Interviewer: The target is a bacterial DUF2750 domain-containing protein: MQVSPVYKPISKDLFLKVGLFKSMMYCGVLWGLYKDGWAMSRHQDDPIFPFWLSAAHAERYVKAYWPNYTVRKIDPKDFNNALLPTLQRLNVIPALYTAKGLKVKLTALQMSQFFFSSQTLHFI

The starting design is a 68-residue minibinder: NLKKIYKAVMKDFMKEFAKLIKKLKAAKSQKERDKVVDKLEELLDELEEFQKKYKKLAKEAELEEEEQ

Computed backbone of the complex, before any changes:
């Protein structure tokens, strides 16, 4: 059957949500947590790379959980062209957080395919 | 009927999303961008709650039709 999560079907609801976040990512700037390297964590035993669309949300998170880390800007092109390929190689899952916590958890390949390709949504 | 209600609600959500994306593109400061992102995240949360509610109602409608 499927060998990796990248080949599992994405539900219609998740696909729509990803498309809406794609619009937000292209209009904005991404934010990660940095101290001598990007912060990585765990979510349900998966190694994750947490990132945000709001600097303010990232600041609140770092103050609560990651003392001595700073919020650092990530250009979306650099995210897709350099960071996502590295996360794929390391088998680390990019995880988009909102004010209410983790919102989108996709493999690096899925995120590159759905957020940064020219492919349009086919639902609705 | 239920499908017509869904389409109308989704149209309204998409219209509001488009307004907020336009504001995000027009934002002049990071503080302003963060405020618009807050509203976009809130709107997406509302969409998720609506979709959960719709799925429940659609499933109930199917069961009622089978009983008829």
């Amino acid at each position: 059957m499927q060998v990796s999560p990248v080949y599992k079907p994405i539900s219609k609801d998740l696909f729509l949500k990803v498309g809406l976040f794609k619009s937000m990512m292209y209009c904005g700037v991404l934010w990660g947590l940095y101290k001598d390297g990007w912060a990585m964590s765990r979510h349900q035993d998966d190694p994750i790379f947490p990132f945000w669309l709001s600097a303010a949300h990232a600041e609140r998170y770092v103050k609560a959980y990651w003392p001595n880390y700073t919020v650092r800007k990530i250009d979306p092109k650099d995210f897709n062209n350099a960071l996502l390929p590295t996360l794929q190689r390391l088998n680390v899952i990019p995880a988009l957080y909102t004010a209410k916590g983790l919102k989108v958890k996709l493999t690096a390949l899925q995120m590159s395919q759905f957020f940064f390709s020219s492919q349009t949504l086919h639902f609705i | 009927n239920l499908k017509k209600i869904y389409k109308a609600v989704m149209k309204d959500f998409m219209k509001e999303f488009a307004k907020l994306i336009k504001k995000l593109k027009a934002a002049k400061s990071q503080k302003e961008r963060d405020k618009v992102v807050d509203k976009l995240e809130e709107l997406l949360d509302e969409l998720e709650e609506f979709q959960k509610k719709y799925k429940k109602l659609a499933k109930e409608a199917e069961l009622e039709e089978e009983e008829q």

How does it sit?

Designer: Its first helix lays M14, F17, I21 and L24 along the target's L20, S23, M24 and C27. The second adds hydrophobic contacts through V37, L40 and L44, hydrogen bonds through D34, D38 and E41, and salt bridges through D45, E48 and K55. Every structure and outcome discussed here is computed, not measured.

Interviewer: What do F17M and Q51H do to the binder?

Designer: Predicted affinity holds level. M17 keeps the target's L20 and trades S23 and M24 for F123, while H51 rests against target D13. The starting design remains the parent sequence.

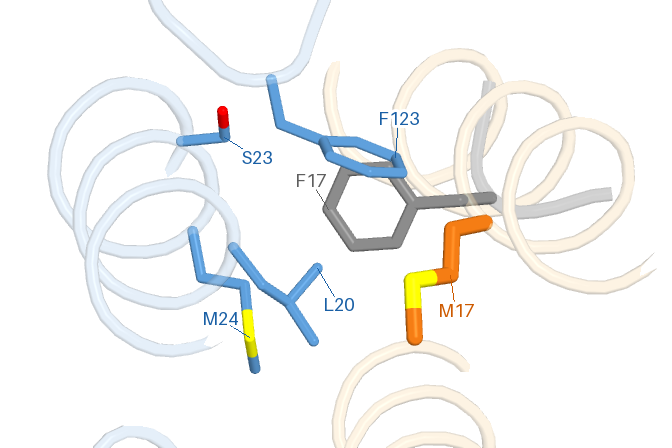
F17M near target L20, S23, M24 and F123, with the old side chain gray, the new orange and the target's residues blue. The close-ups each come from a single predicted structure, whose polar contacts are dashed; the text counts only contacts that most of the models share.

Interviewer: And L24F with Q51N?

Designer: Predicted affinity falls. Binder L24 sat against target C27, where a ring may be too bulky, but the variant has no reliable placement to confirm that.

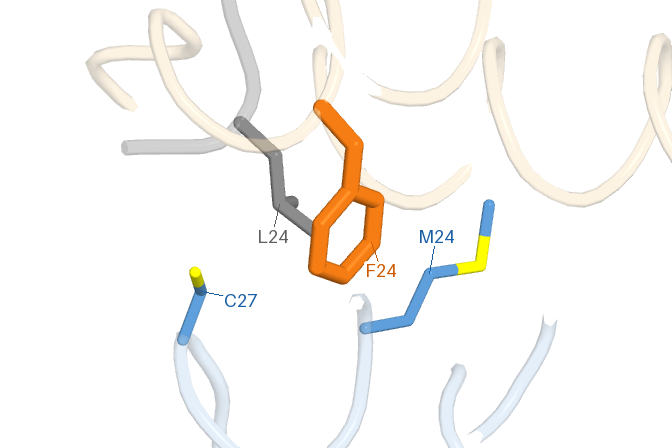
L24F beside target M24 and C27.

Interviewer: How about E41D and L47Q?

Designer: They are predicted to weaken binding greatly, leaving the binder's position uncertain. Binder E41 hydrogen-bonded to target H57 and the A99 backbone, which shorter aspartate may not reach. Glutamine also puts a polar group near the target's greasy L16 and L20.

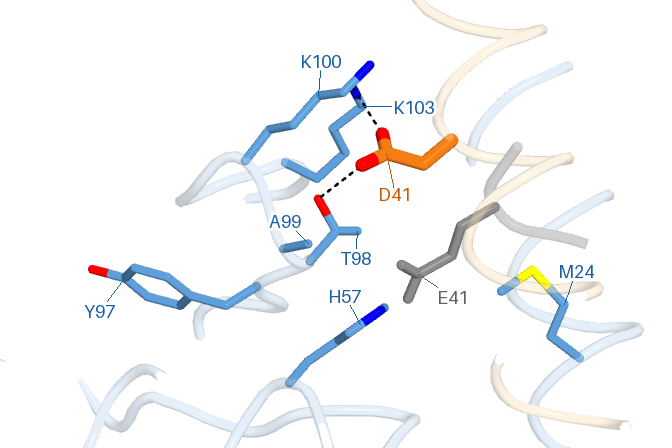
E41D with target H57, T98 and A99.

Interviewer: What about L44I alone?

Designer: Predicted affinity rises, making this the parent sequence. Isoleucine covers the same target residues, L20 and F21, so its branching may simply fit better. Elsewhere, binder I21 reaches target C27 and binder Q51 hydrogen-bonds to target D13.

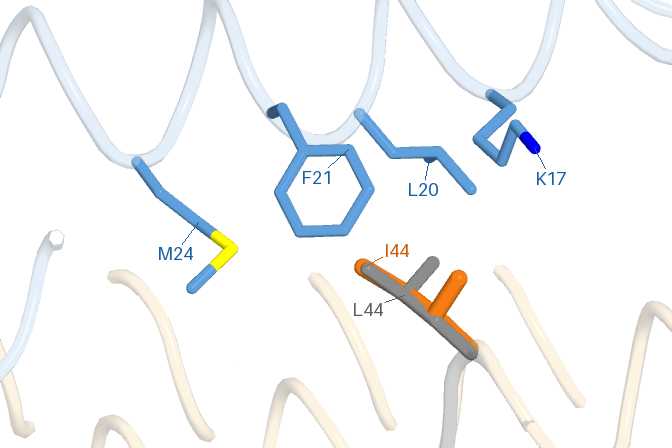
L44I against target L20 and F21.

Interviewer: The next step pairs D34E with E41D.

Designer: It scores below the parent sequence. Binder E34 keeps hydrogen bonds to target S54 and the A55 backbone but loses A56, while D41 loses target H57 and A99. Both charges are preserved, which suggests side-chain length matters.

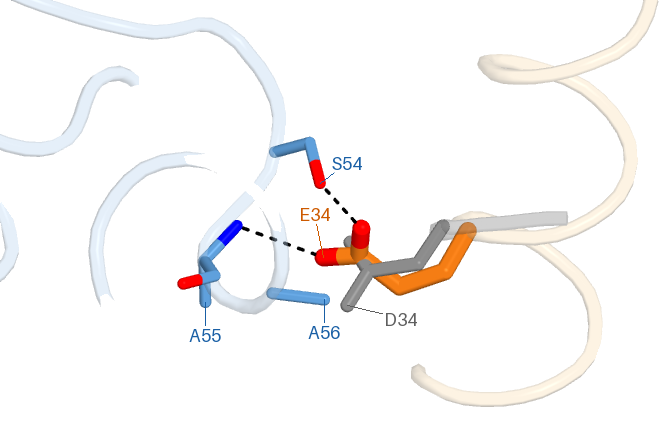
D34E by target S54, A55 and A56.

Interviewer: And Q51M?

Designer: Predicted affinity is essentially unchanged, so the parent sequence stays. Methionine still touches target D13 without the hydrogen bond, implying that bond contributes little.

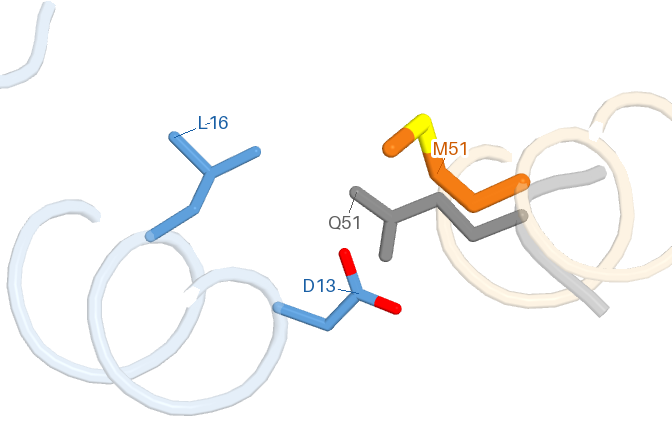
Q51M near target D13 and L16.

Interviewer: What happens with R33L and D34N?

Designer: The pair is predicted to destabilize the complex. Binder R33 hydrogen-bonded to the backbone of target C27, which leucine's side chain cannot do. N34 merely touches target A56, losing the bonds to S54, A55 and A56. A carboxylate probably suits those hydroxyl and backbone donors better than an amide.

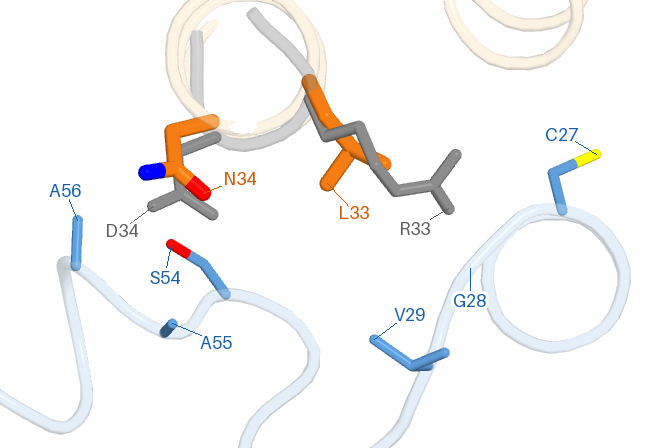
D34N and R33L with target C27, S54, A55 and A56.

Interviewer: Then F17E with L47I?

Designer: They score level with the parent sequence and are not kept. Binder E17 only grazes target L20 and S23, where phenylalanine nestled, while I47 moves onto L20. A loss and a gain may be cancelling.

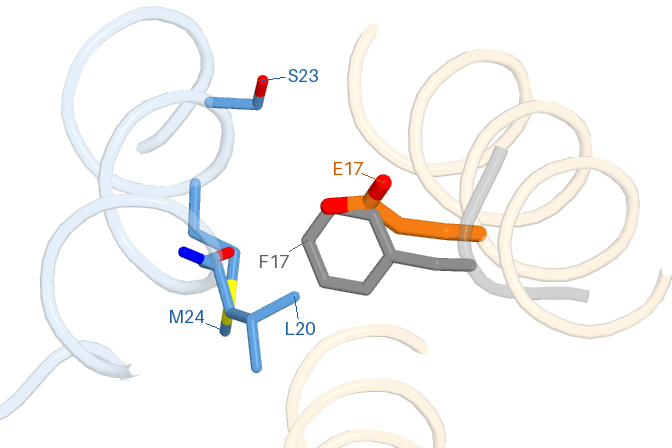
F17E near target L20, S23 and M24.

Interviewer: What does the single substitution L24E do?

Designer: Predicted affinity hardly moves, but the binder docks differently, and the parent sequence stands. Binder residue 24 leaves target C27 and hydrogen-bonds to S54 and the A55 and A56 backbone, the site binder D34 occupied. That site seems to attract a carboxylate.

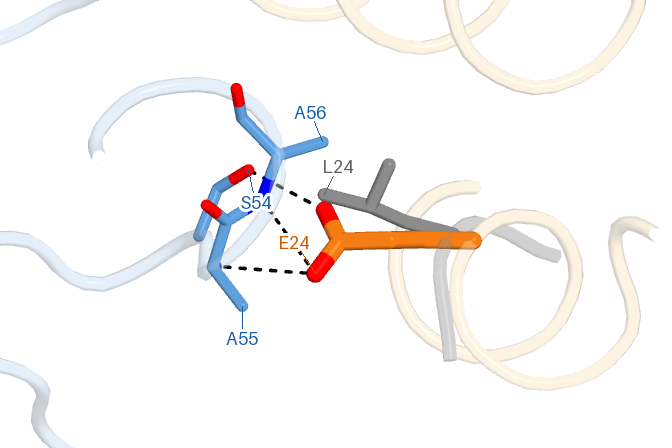
L24E at target S54, A55 and A56, with the old binder laid onto the new pose.

Interviewer: And E41K with D45I?

Designer: Predicted affinity is far lower, with no dependable docking. Binder D45 formed salt bridges with target K100 and K103. Removing that acid and adding a lysine nearby plausibly turns attraction into repulsion.

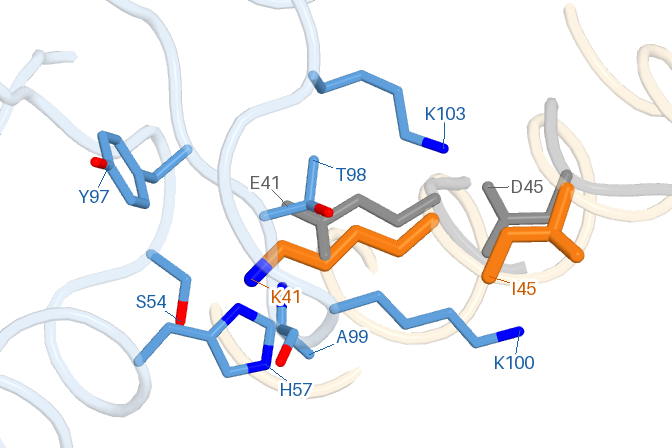
E41K and D45I near target H57, K100 and K103, with the variant laid onto the earlier pose.

Interviewer: How do K25N and E41L fare?

Designer: Predicted affinity is about the same, and neither is retained. Binder N25 still touches target C27. L41 gives up glutamate's hydrogen bonds but lies against target M24 and H57, so hydrophobic contact may compensate. An acid is apparently not essential there.

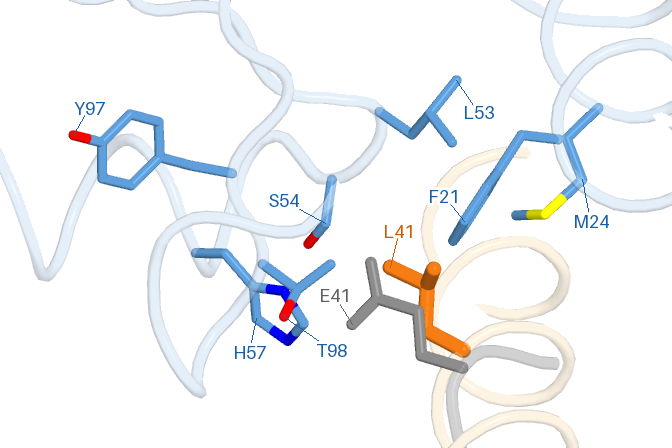
E41L among target M24, H57 and T98.

Interviewer: Now V37P with E41K.

Designer: The variant scores far below the parent sequence and cannot be placed reliably. Binder V37 leaned on target L53 and S54. Proline may disrupt that helix, and lysine again brings positive charge toward the target's lysines.

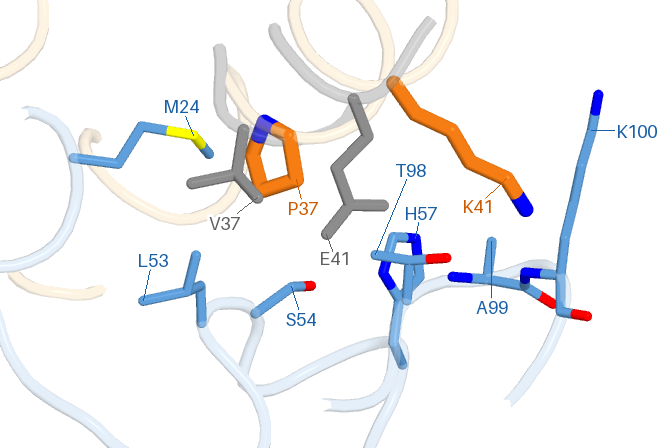
V37P and E41K near target L53, S54, H57 and K100, with the variant laid onto the earlier pose.

Interviewer: What about I21L and R33K?

Designer: They are predicted to strengthen binding, and both enter the parent sequence. Binder L21 keeps target S23, M24 and C27, and binder F17 regains M24. K33 makes no lasting contact, and binder E41 loses target A99. Better hydrophobic fit is possible, but the contacts don't clearly explain the gain.

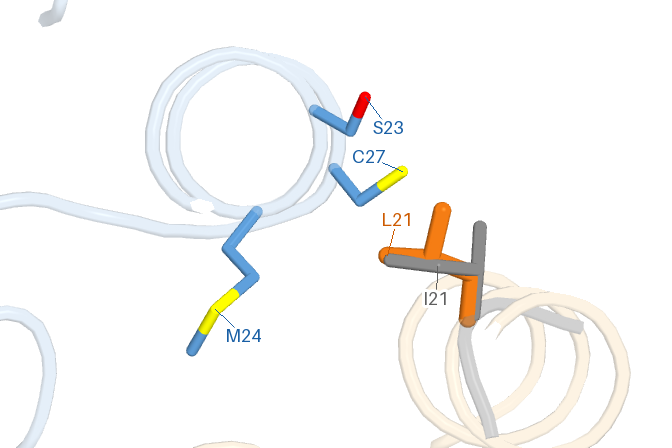
I21L against target S23, M24 and C27.

Interviewer: And K33M with V37I?

Designer: Predicted affinity stays put, as does the parent sequence. Binder M33 just brushes target C27 and G28, and I37 touches target L53 and S54 as valine did.

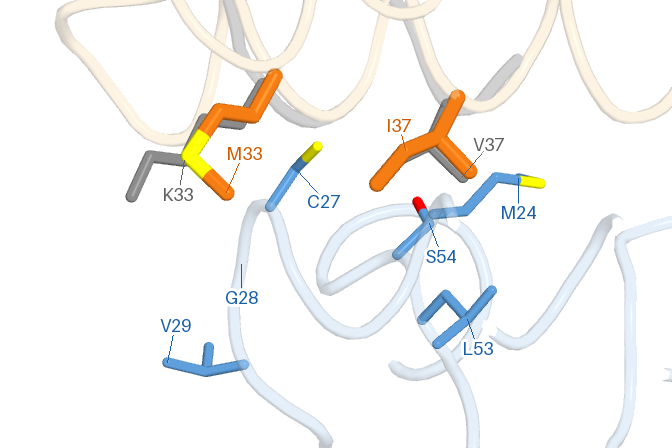
V37I and K33M with target C27, G28, L53 and S54.

Interviewer: What follows from L21F and Q51E?

Designer: Predicted affinity is lower. Binder F21 swaps target C27 for L20, and binder F17 loses target M24, perhaps through crowding. E51 also puts a negative charge beside target D13. Either could be responsible.

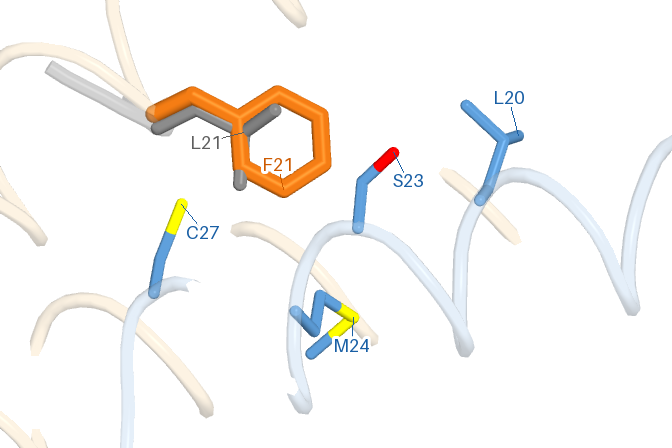
L21F near target L20, S23, M24 and C27.

Interviewer: Suppose L24E is combined with E41Q.

Designer: That is predicted to destabilize the complex severely, and no convincing arrangement emerges. The binder loses its leucine against target C27 and its charge near H57. L24E alone already changed the docking, so E41Q cannot simply be blamed.

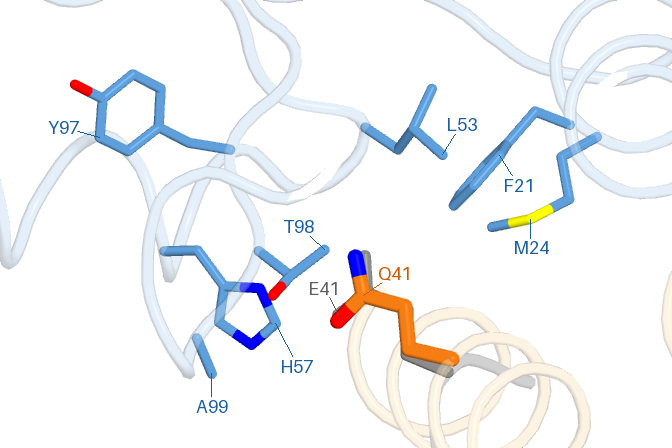
E41Q near target H57, T98 and A99.

Interviewer: And E41D with K55L?

Designer: Predicted affinity falls. Binder D41 keeps target T98 but misses the hydrogen bond to H57, and L55 cannot maintain the salt bridge with target D13. Both losses may count.

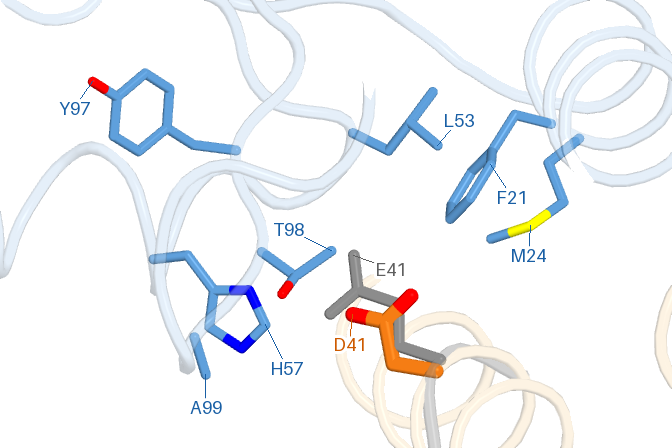
E41D by target H57 and T98.

Interviewer: How about L40R with E41D?

Designer: Predicted affinity falls steeply, and the docking is unresolved. Binder L40 lay against target M24, a hydrophobic spot likely to suit arginine poorly, and residue 41 is again shortened.

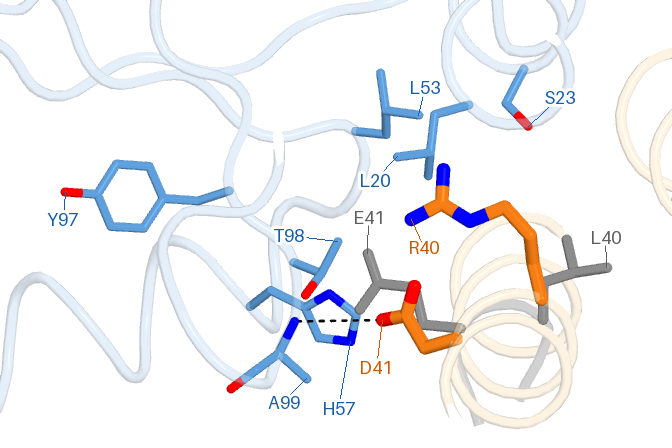
E41D and L40R near target L20, L53 and H57.

Interviewer: And V37I with L47I?

Designer: Together they score above the parent sequence and are kept. Binder I37 adds target M24 to L53 and S54, while I47 only skims L20. Binder K33 and E41 gain hydrogen bonds to the target backbone at C27 and A99, respectively. Each substitution appeared earlier in a neutral pair, so neither can take sole credit.

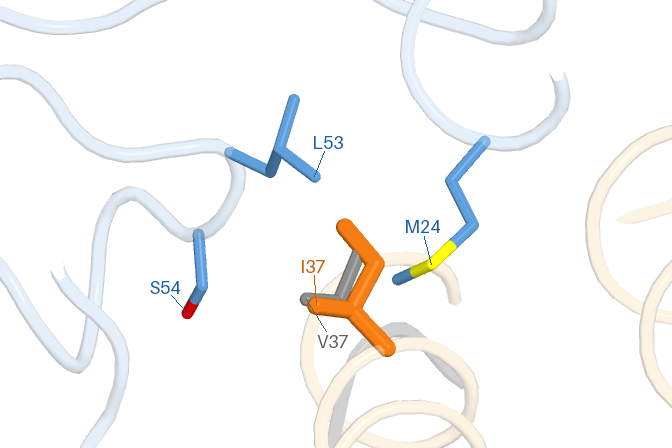
V37I against target M24, L53 and S54.

Interviewer: Which design is best overall?

Designer: That one, carrying I21L, R33K, V37I, L44I and L47I. Its predicted affinity is far higher than at the start, and its interface is modelled with confidence. Its sequence is: NLKKIYKAVMKDFMKEFAKLLKKLKAAKSQKEKDKVIDKLEELIDEIEEFQKKYKKLAKEAELEEEEQ

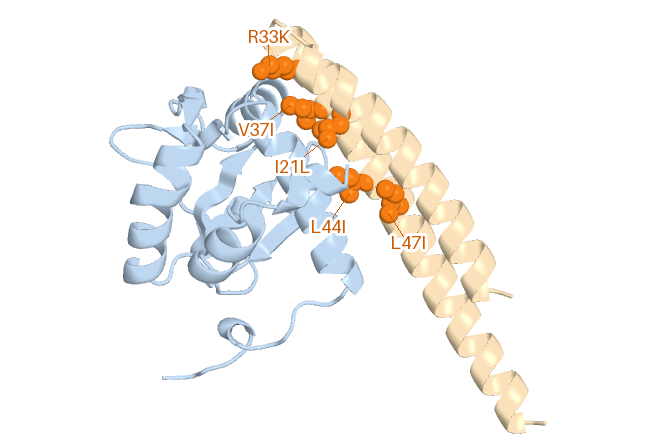
The final complex, target pale blue and binder pale orange, with side chains that differ from the start as orange spheres.

Interviewer: So what does this target want from a binder?

Designer: The predictions favor aliphatic side chains at binder positions 21, 24, 37, 40 and 44, covering the target's L20, F21, M24, C27 and L53. Isoleucine at 44 is the only improvement shown in isolation.

Around that patch, they favor binder D34 for the target's S54 to A56 and glutamate at 41 for H57, though leucine is tolerated there. Binder D45 and E48 complement the target's lysines, and K55 pairs with target D13. Binder positions 17 and 51 appear more forgiving.

The things to avoid, all inferred from paired substitutions, are aspartate or lysine at binder position 41, glutamate or asparagine at 34, phenylalanine at 21 or 24, proline at 37, arginine at 40 and an acid facing target D13.